Designing a nanobody against a TUDOR domain protein: a worked sequence of mutations

The target is the hypervirulence associated protein TUDOR domain-containing protein from Enterobacterales, and the sequence shown may be one domain of it.

Target sequence: MTFKLGDEVSWISSASGITKKKIGNVVDVIAPGVSVHKSKFKDDLDASTIPRKEESYVVCVGPRPGSRAKPKYYWPRVSALSLHKDK

Starting nanobody, the first incumbent, numbered sequentially along the chain: QVQLVESGGGLVQPGGSLRLSCAASGFIFSDYVMNWYRQVPGQGLEWVTSIVTPDVTFYADSVKGRFTVSRDNPKSTVSLQMNSLKPEDTGVYYCMAYKPGSSSEDHWGQGTQVTVSS

In silico complex, binder last:
């Protein structure tokens, strides 16, 4: 499945058995075999930078409420992504 | 040198509209995430909206559906269209810019006053 810039997507993330649905927007498209270090969002990612064999996507999740809120950036596995249809 | 200059604030009646603008210079504008914050009297700084790309925007729940953020990368400006204004929207509105993937400082303007009062 392929996505484009601006698409709203969702995926399930988990760490240590805790799962959380995340919803965000595609902000960068990473070509197959290209290091995510080429993305302008690279230093904000909470993920490995090992190149992937398939097209992949940097996803931006909106800020939580707060005085210093900033968007967060993720590089999820493409197999975990789906278009978010919740409205 | 980095500079952010807000404009468009003023006095407006409840239900009215204002359009804020933020002119940026001293950096590559398209590389930056642009943000609006507001300082409400007697309260701390409140995040209002962020625009990551022209098509990727986020809004605080209190303004969603009423405020629209946009950016014009060639002109190095970000705008905030504020509709259906309420007294609770009164405050000093600040433009803020930061570069993703960088440890550089957040850049702030000096603010523009918005007053919603009958």
């Amino acid at each position: 499945m392929t996505f484009k810039l601006g698409d709203e997507v969702s995926w399930i993330s988990s760490a240590s058995g805790i799962t959380k649905k995340k919803i965000g927007n595609v902000v960068d498209v990473i070509a197959p075999g290209v290091s995510v270090h080429k993305s302008k969002f690279k230093d904000d990612l909470d993920a490995s930078t090992i190149p992937r064999k398939e097209e992949s996507y940097v996803v931006c999740v909106g800020p939580r409420p707060g005085s210093r809120a900033k968007p967060k950036y993720y590089w999820p596995r493409v197999s975990a992504l789906s278009l978010h249809k919740d409205k | 040198q980095v500079q952010l200059v807000e404009s468009g604030g003023g006095l407006v009646q409840p239900g009215g509209s204002l359009r804020l603008s933020c002119a940026a210079s001293g950096f590559i504008f398209s590389d930056y995430v642009m943000n609006w914050y507001r300082q409400v009297p007697g309260q701390g700084l409140e995040w209002v909206t962020s625009i990551v790309t022209p098509d990727v925007t986020f809004y605080a729940d209190s303004v969603k559906g009423r405020f629209t953020v946009s950016r014009d990368n060639p002109k190095s400006t970000v705008s905030l269209q504020m509709n259906s204004l309420k007294p609770e929207d009164t405050g000093v509105y600040y433009c803020m810019a930061y570069k993703p993937g960088s440890s550089s400082e957040d850049h702030w303007g000096q603010g523009t006053q918005v007053t919603v009062s009958s």

Every structure and every change in binding described here is computed; none has been measured.

Problem: The first variant combines V52->L in CDR2 with Y98->L and G101->E in CDR3. Would V52->L + Y98->L + G101->E be a gain or a loss for binding to the target?

Solution: A loss, and a large one by prediction, so the starting design remains the incumbent. There, the binder's V52 sits against the target's F41, Y98 lies over K70 and P71, and the backbone of G101 hydrogen-bonds to D44. The variant's predicted pose is too uncertain to show what replaces these contacts. One possible contributor is charge, since E101 would bring a negative side chain close to the target's acidic D44. The three mutations arrive together, so none can be blamed alone.

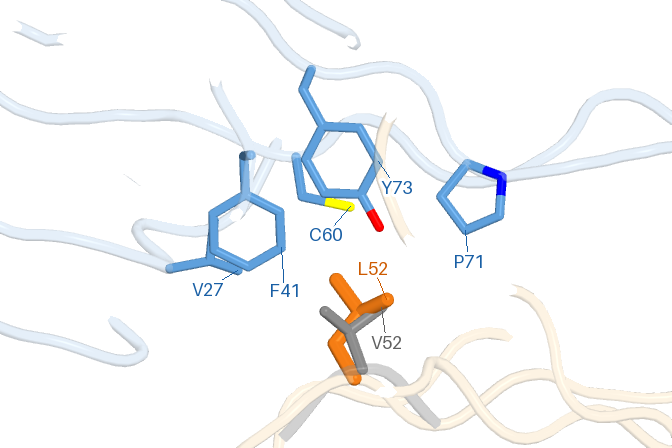
V52->L, with the variant laid onto the earlier design's pose: the old side chain is gray, the new one orange, and the target's V27, F41, C60, P71 and Y73 are blue. The close-ups each come from a single predicted structure, whose polar contacts are dashed; the description keeps to bonds found in a majority of the models.

Problem: D106 lies near the end of CDR3. Does D106->G render the binder less effective at binding the target?

Solution: Yes, less effective: the predicted loss is plain, and the incumbent stands. D106 is acidic and forms a salt bridge with the target's basic K70. Glycine has no side chain and so no charge to offer the lysine, which probably accounts for the drop. The variant's own pose isn't reliable enough to confirm this directly, but the mutation is tested alone, so the loss belongs to position 106.

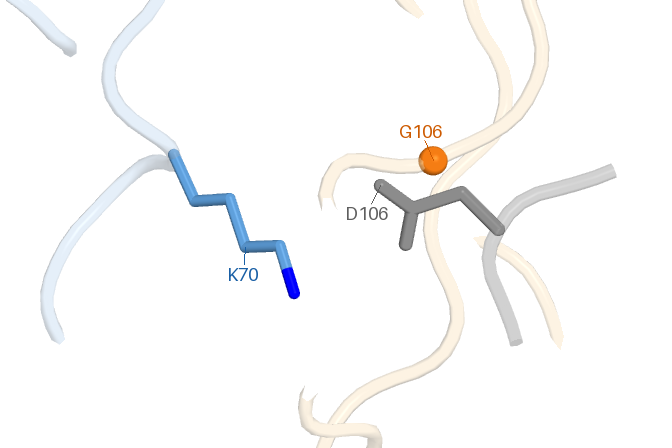
D106->G, drawn with the target's K70.

Problem: F58 is at the end of CDR2. How would F58->I change the binder's engagement with the target?

Solution: It strengthens engagement by a large predicted margin, and I58 is carried forward in the new incumbent. F58 rests on the target's C60, V61, G62 and P63. I58 instead touches N25 and P71, while nearby binder residues settle closer: E46 contacts G66, and W47 reaches G62 and pairs backbone to backbone with S67. A likely reason is size, with the smaller, non-aromatic isoleucine letting the surrounding surface fit more closely.

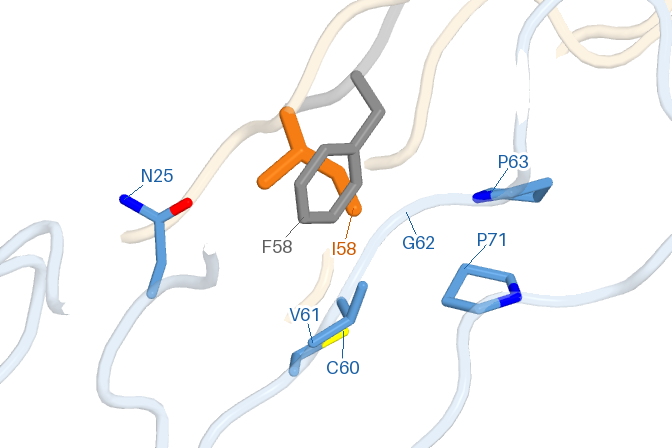
F58->I, drawn with the target's N25, C60, V61, G62, P63 and P71.

Problem: Position 106 comes up again, this time in the background that carries I58. Relative to the incumbent, is the D106->S variant a tighter or a looser binder of the target?

Solution: Looser, by a large predicted margin, so D106 stays. In the incumbent, D106 both touches the target's K70 and forms a salt bridge with it. S106 keeps only a marginal contact with that lysine, and the binder's M96 loses its own contact with K70 as well. Serine is polar but uncharged, so it presumably can't replace the attraction between aspartate and lysine.

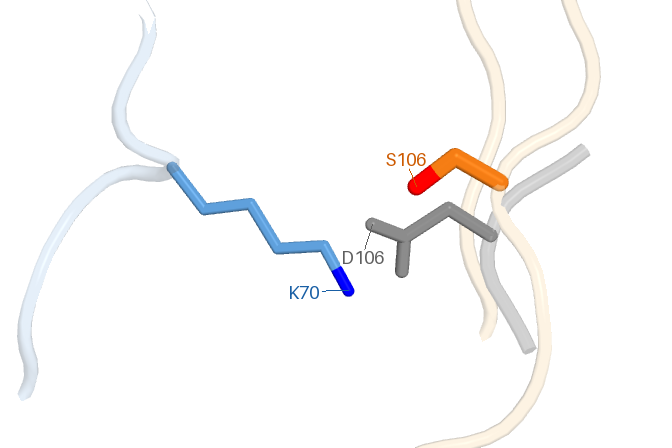
D106->S, drawn with the target's K70.

Problem: The next variant puts an aromatic residue back at position 58 in CDR2. Is the effect of I58->Y on affinity positive, negative, or null?

Solution: Negative, and the predicted drop is large; I58 is kept. The isoleucine lies against the target's N25 and P71. No dependable pose emerges for Y58, so its contacts can't be described. Tyrosine is larger than isoleucine and carries a polar hydroxyl, and that extra bulk may not fit here. This would agree with the earlier comparison, in which phenylalanine was also predicted to be worse than isoleucine.

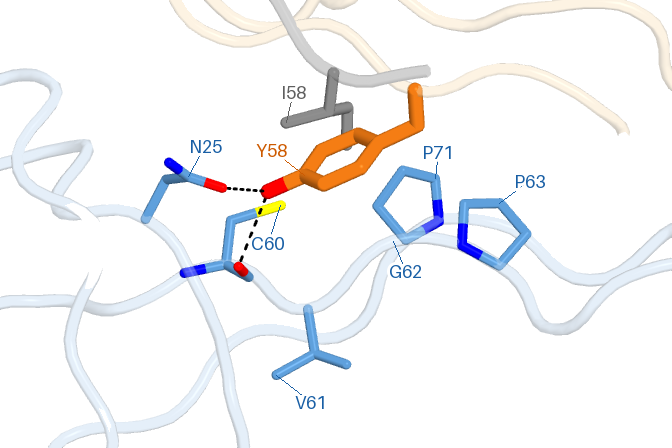
I58->Y, drawn with the target's N25, C60, V61, G62, P63 and P71.

Problem: Two CDR2 mutations are now joined by one in CDR3. Would S50->F + V56->Y + P100->D be a gain or a loss for binding to the target?

Solution: A loss, again predicted to be large, and the incumbent is unchanged. In it, S50 makes only slight contact with the target's P71, V56 sits on V27, and P100 covers K40 and F41. The model offers no trustworthy arrangement for the replacements. F50 and Y56 are both much bulkier than the residues they replace, so crowding is a reasonable suspicion, but the variant can't show which of the three mutations does the damage.

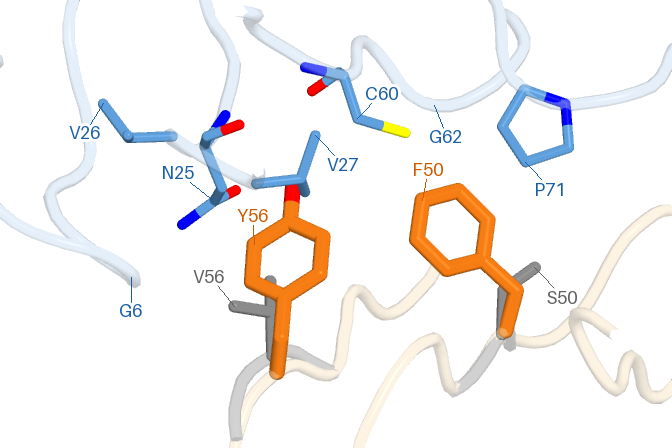
V56->Y and S50->F, with the variant laid onto the earlier design's pose and the target's G6, N25, V26, V27, C60, G62 and P71 drawn.

Problem: Four mutations are made at once, two in CDR2 and two in CDR3. Does V56->S + I58->Y + G101->P + D106->E render the binder less effective at binding the target?

Solution: Yes, much less effective, according to the prediction, and none of the four is kept. The incumbent has V56 on the target's V27, I58 on N25 and P71, G101 lightly touching K40 and D43, and D106 in a salt bridge with K70. The variant's pose is unresolved. I58->Y is already predicted to be costly by itself, so it probably contributes here. What the other three add, including the charge-preserving D106->E, remains unknown.

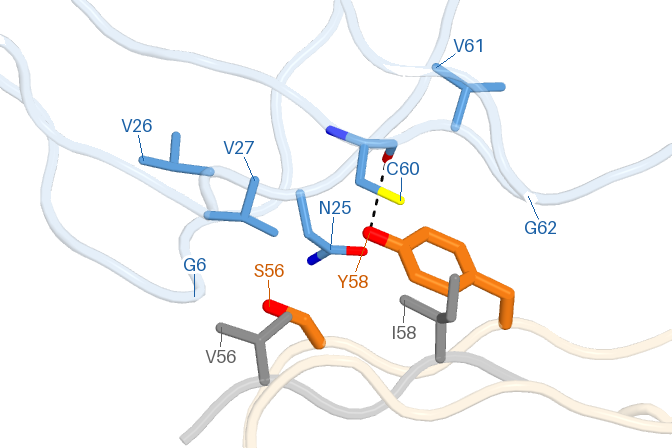
I58->Y and V56->S, drawn with the target's G6, N25, V26, V27, C60, V61 and G62.

Problem: This variant changes three CDR2 positions, two of them from one hydrophobic residue to another. How would S50->G + V52->L + V56->M change the binder's engagement with the target?

Solution: It weakens engagement, with a large predicted loss, and the incumbent holds. V52 nestles among the target's V27, F41, C60 and Y73, V56 rests on V27, and S50 just reaches P71. L52 and M56 are still hydrophobic but larger, so a tight fit around the valines could be the issue. That is only a guess, because the new pose is unreliable and the mutations aren't separated.

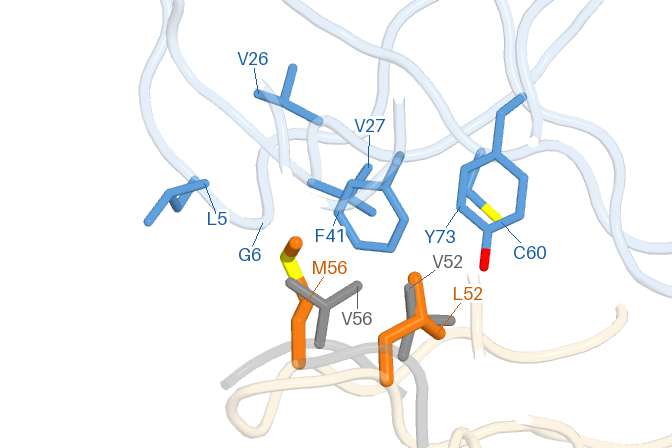
V52->L and V56->M, drawn with the target's L5, G6, V26, V27, F41, C60 and Y73.

Problem: One CDR2 mutation is paired with two in CDR3. Relative to the incumbent, is the V52->H + S102->R + E105->Y variant a tighter or a looser binder of the target?

Solution: Tighter, by a plain predicted margin, so H52, R102 and Y105 all join I58 in the new incumbent. H52 keeps the valine's contacts with the target's V27, F41, C60 and Y73 and adds a hydrogen bond to Y73. Histidine's polar ring, which can hydrogen-bond where valine can't, is the likeliest visible reason. Neither position 102 nor position 105 has a steady target contact before or after, but their share in the gain can't be ruled out.

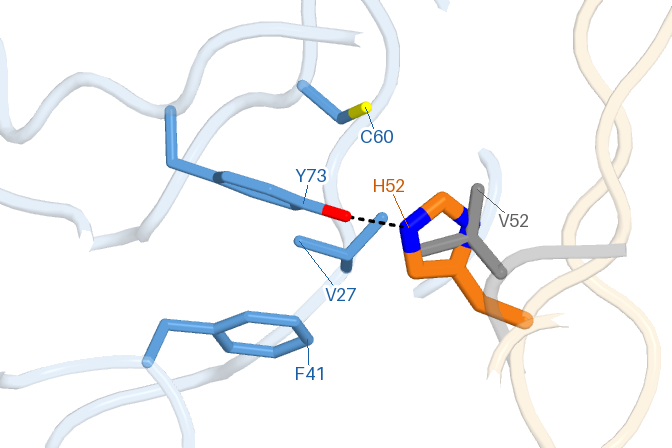
V52->H, drawn with the target's V27, F41, C60 and Y73.

Problem: P54 is in the middle of CDR2. Is the effect of P54->E on affinity positive, negative, or null?

Solution: Null: the variant is predicted to bind about as well as the incumbent, which keeps P54. The contacts do change. P54 makes only slight contact with the target's L5, whereas E54 sits firmly on L5 and forms a salt bridge with K40, and the neighboring T53 gains a hydrogen bond to K40. Opposite charges make that pairing sensible, yet the contacts don't explain why it brings no predicted benefit.

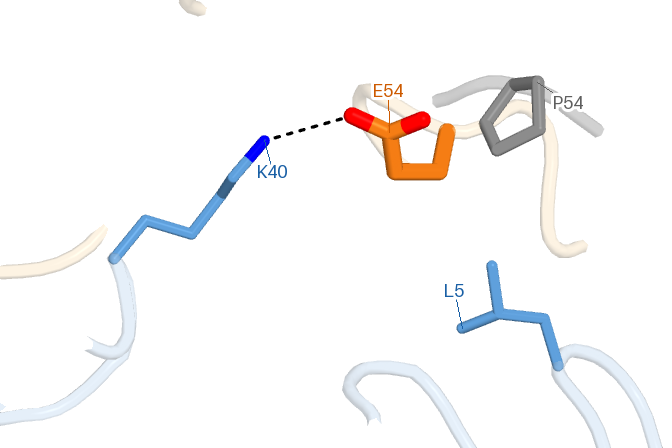
P54->E, drawn with the target's L5 and K40.

Problem: Aromatic residues enter at three positions, along with a longer acid at a fourth. Would H52->F + V56->Y + P100->Y + D106->E be a gain or a loss for binding to the target?

Solution: A loss, predicted to be large, and the incumbent survives intact. H52 contacts V27, F41, C60 and Y73 on the target and hydrogen-bonds to Y73; V56 lies on L5, G6 and V27; P100 covers F41; D106 pairs with K70. The variant yields no settled pose. Phenylalanine's side chain can't hydrogen-bond to Y73 as histidine does, which may be part of the cost, but the four effects can't be told apart.

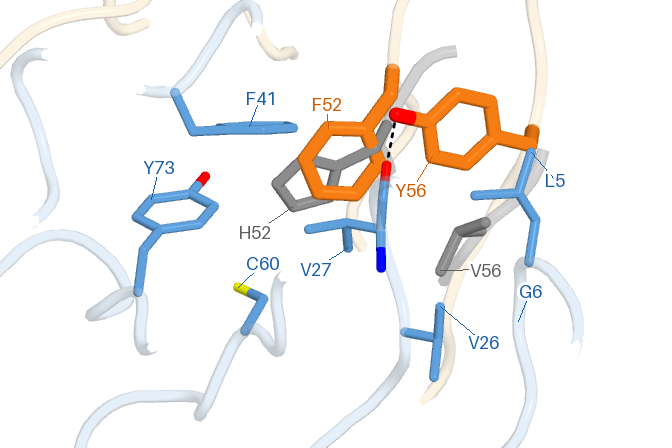
H52->F and V56->Y, drawn with the target's L5, G6, V26, V27, F41, C60 and Y73.

Problem: P54->E returns, now with a neighboring CDR2 mutation and two in CDR3. Does T53->S + P54->E + K99->I + S104->E render the binder less effective at binding the target?

Solution: No, more effective, by a plain predicted margin, and all four mutations are carried forward. S53 hydrogen-bonds to the target's K40, and E54 touches L5 and forms a salt bridge with K40. Elsewhere, L45 now meets R68, W47 meets P71 and P100 meets Y73, while D106 keeps its salt bridge with K70 but packs less closely. An acid beside K40 is a sensible match, but P54->E alone was predicted to be neutral with similar contacts. I99 and E104 have no steady contact, so the source of the gain stays open.

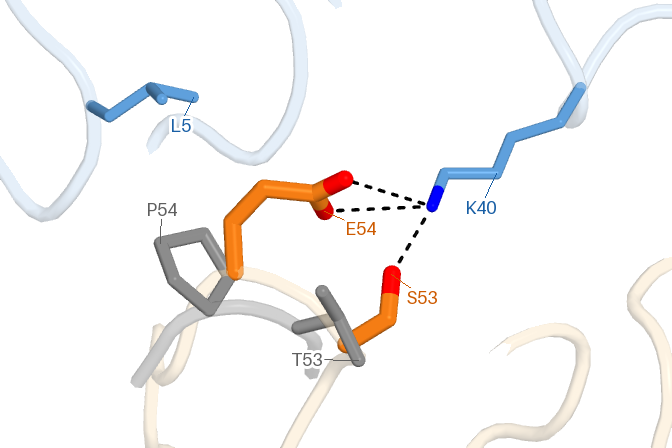
P54->E and T53->S, drawn with the target's L5 and K40.

Problem: The next variant changes one CDR1 residue and two in CDR2. How would V33->W + T57->E + I58->Y change the binder's engagement with the target?

Solution: It weakens engagement, and the predicted loss is large; the incumbent remains. V33 and T57 make only slight contact with the target's Y73 and N25, while I58 sits on N25 and P71. No clear pose is available for the new residues. Tyrosine at 58 is predicted to be harmful when tested alone, so its bulk is a likely contributor. Whether W33 or E57 makes matters worse can't be read from this variant.

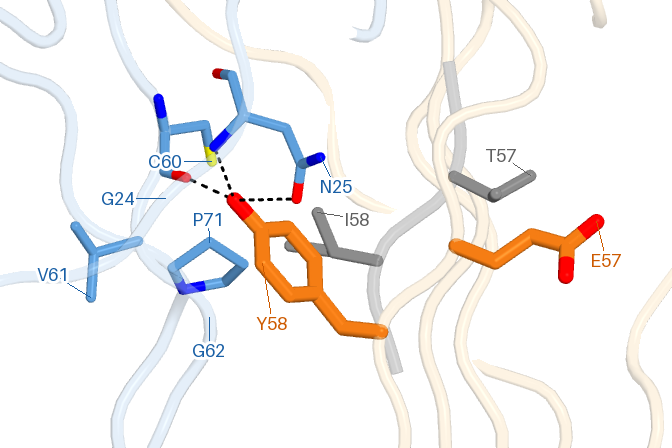
I58->Y and T57->E, drawn with the target's G24, N25, C60, V61, G62 and P71.

Problem: All three mutations here fall in CDR3. Relative to the incumbent, is the Y98->F + P100->G + S103->E variant a tighter or a looser binder of the target?

Solution: Looser, by a large predicted margin, so Y98, P100 and S103 stay. F98 still covers the target's K70, P71 and Y73 but loses the hydrogen bond to Y73, as expected without tyrosine's hydroxyl. G100 gives up P100's contacts with F41 and Y73 and only brushes D44 and K70. E103 has no steady contact. Losses spread further, to S53 with K40, E54 with L5 and R102 with D43, so the blame can't be assigned to one mutation.

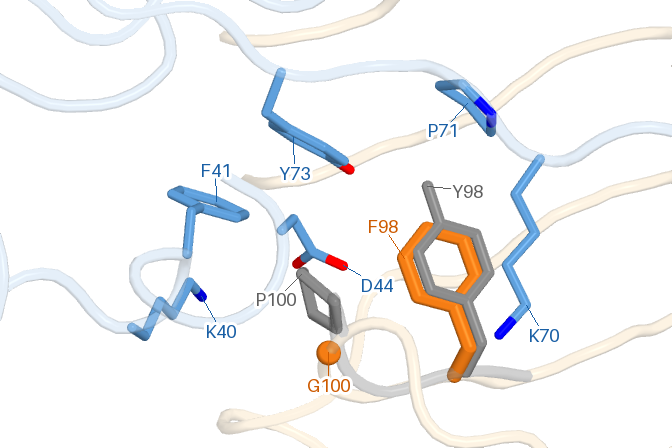
Y98->F and P100->G, drawn with the target's K40, F41, D44, K70, P71 and Y73.

Problem: Y98->F reappears with two other CDR3 mutations. Is the effect of Y98->F + G101->S + D106->S on affinity positive, negative, or null?

Solution: Negative, with a large predicted drop, and the incumbent is unchanged. F98 keeps contact with the target's P71 but loses K70, Y73 and the hydrogen bond to Y73. S101 loses the backbone hydrogen bond to D44, and S106 loses the salt bridge with K70. That missing charge is a probable contributor, since D106->S was also predicted to be costly alone in an earlier background. The separate costs of F98 and S101 aren't resolved.

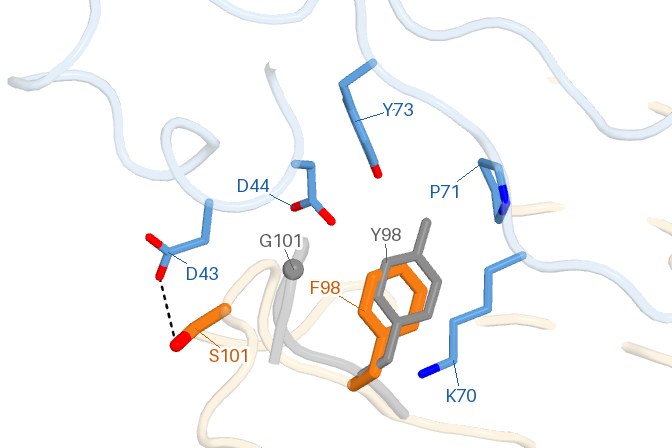
Y98->F and G101->S, drawn with the target's D43, D44, K70, P71 and Y73.

Problem: Polar or charged residues replace three hydrophobic ones, one in CDR2 and two in CDR3. Would V56->D + M96->Q + P100->R be a gain or a loss for binding to the target?

Solution: A loss, large by prediction, and the three hydrophobic residues are kept. V56 rests on the target's L5, G6 and V27, M96 on K70, and P100 on F41 and Y73. The variant gives no dependable view of their replacements. A charged aspartate is a poor match for a surface that includes L5 and V27, which may explain part of the loss, though Q96 and R100 could matter just as much.

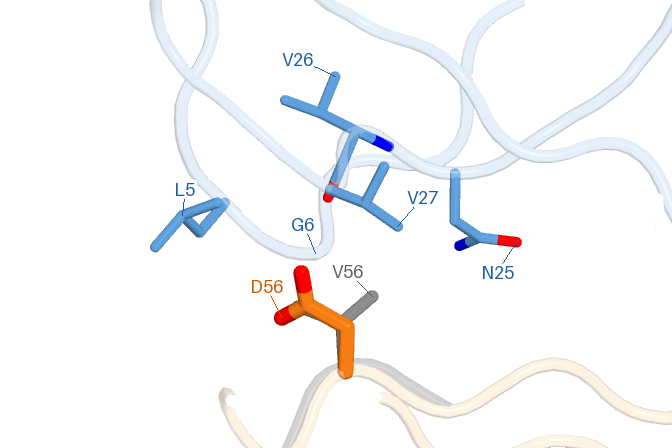
V56->D, with the variant laid onto the earlier design's pose and the target's L5, G6, N25, V26 and V27 drawn.

Problem: A single mutation now tests the glycine in CDR3. Does G101->T render the binder less effective at binding the target?

Solution: Yes, less effective, by a plain predicted margin, and G101 stays. The glycine's backbone hydrogen-bonds to the target's D44. T101 loses that bond and touches K40 instead. D106 regains close contact with K70, but W47 loses P71, and Y98 and P100 both lose Y73. Glycine's lack of a side chain probably matters here, because even a modest addition goes with a rearranged set of neighbors.

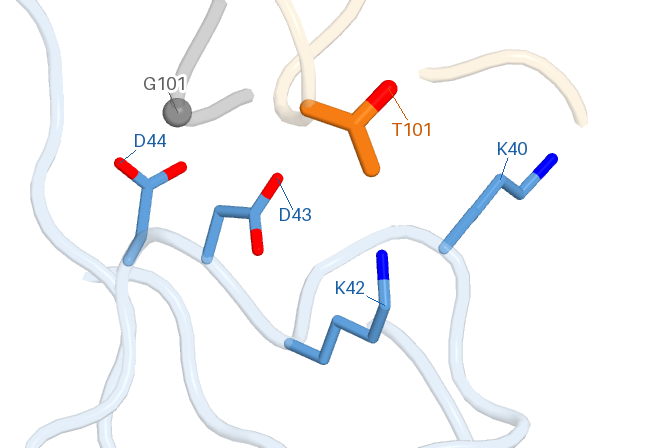
G101->T, drawn with the target's K40, K42, D43 and D44.

The overall best design is the incumbent that carries F58->I, V52->H, S102->R, E105->Y, T53->S, P54->E, K99->I and S104->E. It is predicted to bind far better than the starting nanobody.

Final sequence: QVQLVESGGGLVQPGGSLRLSCAASGFIFSDYVMNWYRQVPGQGLEWVTSIHSEDVTIYADSVKGRFTVSRDNPKSTVSLQMNSLKPEDTGVYYCMAYIPGRSEYDHWGQGTQVTVSS

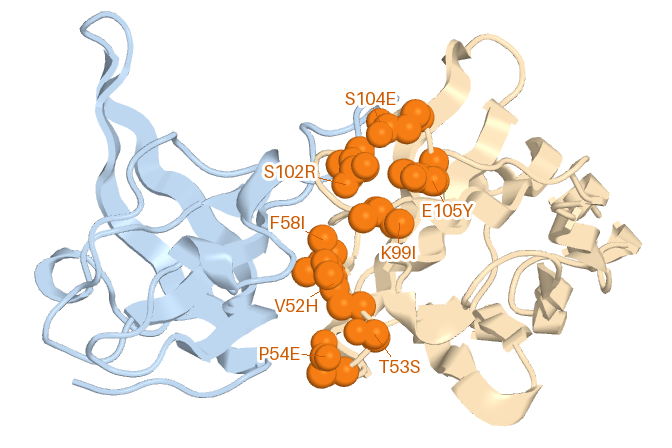
The whole final complex, with the target in pale blue, the binder in pale orange, and the side chains that differ from the start shown as orange spheres.

What this target wants from a binder, as far as the predictions show, is a compact hydrophobic CDR2 and a CDR3 with a well-placed acid. At position 58 they favor isoleucine over both phenylalanine and tyrosine, each compared directly, so large aromatic residues are best avoided there. At 106 they favor aspartate facing the target's K70: glycine and serine both lose when tested alone, while glutamate appears only in losing groups and isn't settled. At 101 they favor glycine, since threonine alone costs affinity and glutamate, proline and serine appear only in variants that lose.

Other lessons are less certain because the mutations came in groups. Histidine at 52 suits the pocket formed by V27, F41, C60 and Y73 and comes with a predicted gain, while leucine and phenylalanine occur only in losing groups. Valine at 56 and proline at 100 outlast every group that replaces them, which favors keeping small hydrophobic residues against L5 and V27 and against F41 and Y73. Tyrosine at 98 is worth keeping for its contacts with K70, P71 and Y73. An acid at 54 can pair with K40, but it is predicted to be neutral alone and helpful only in company.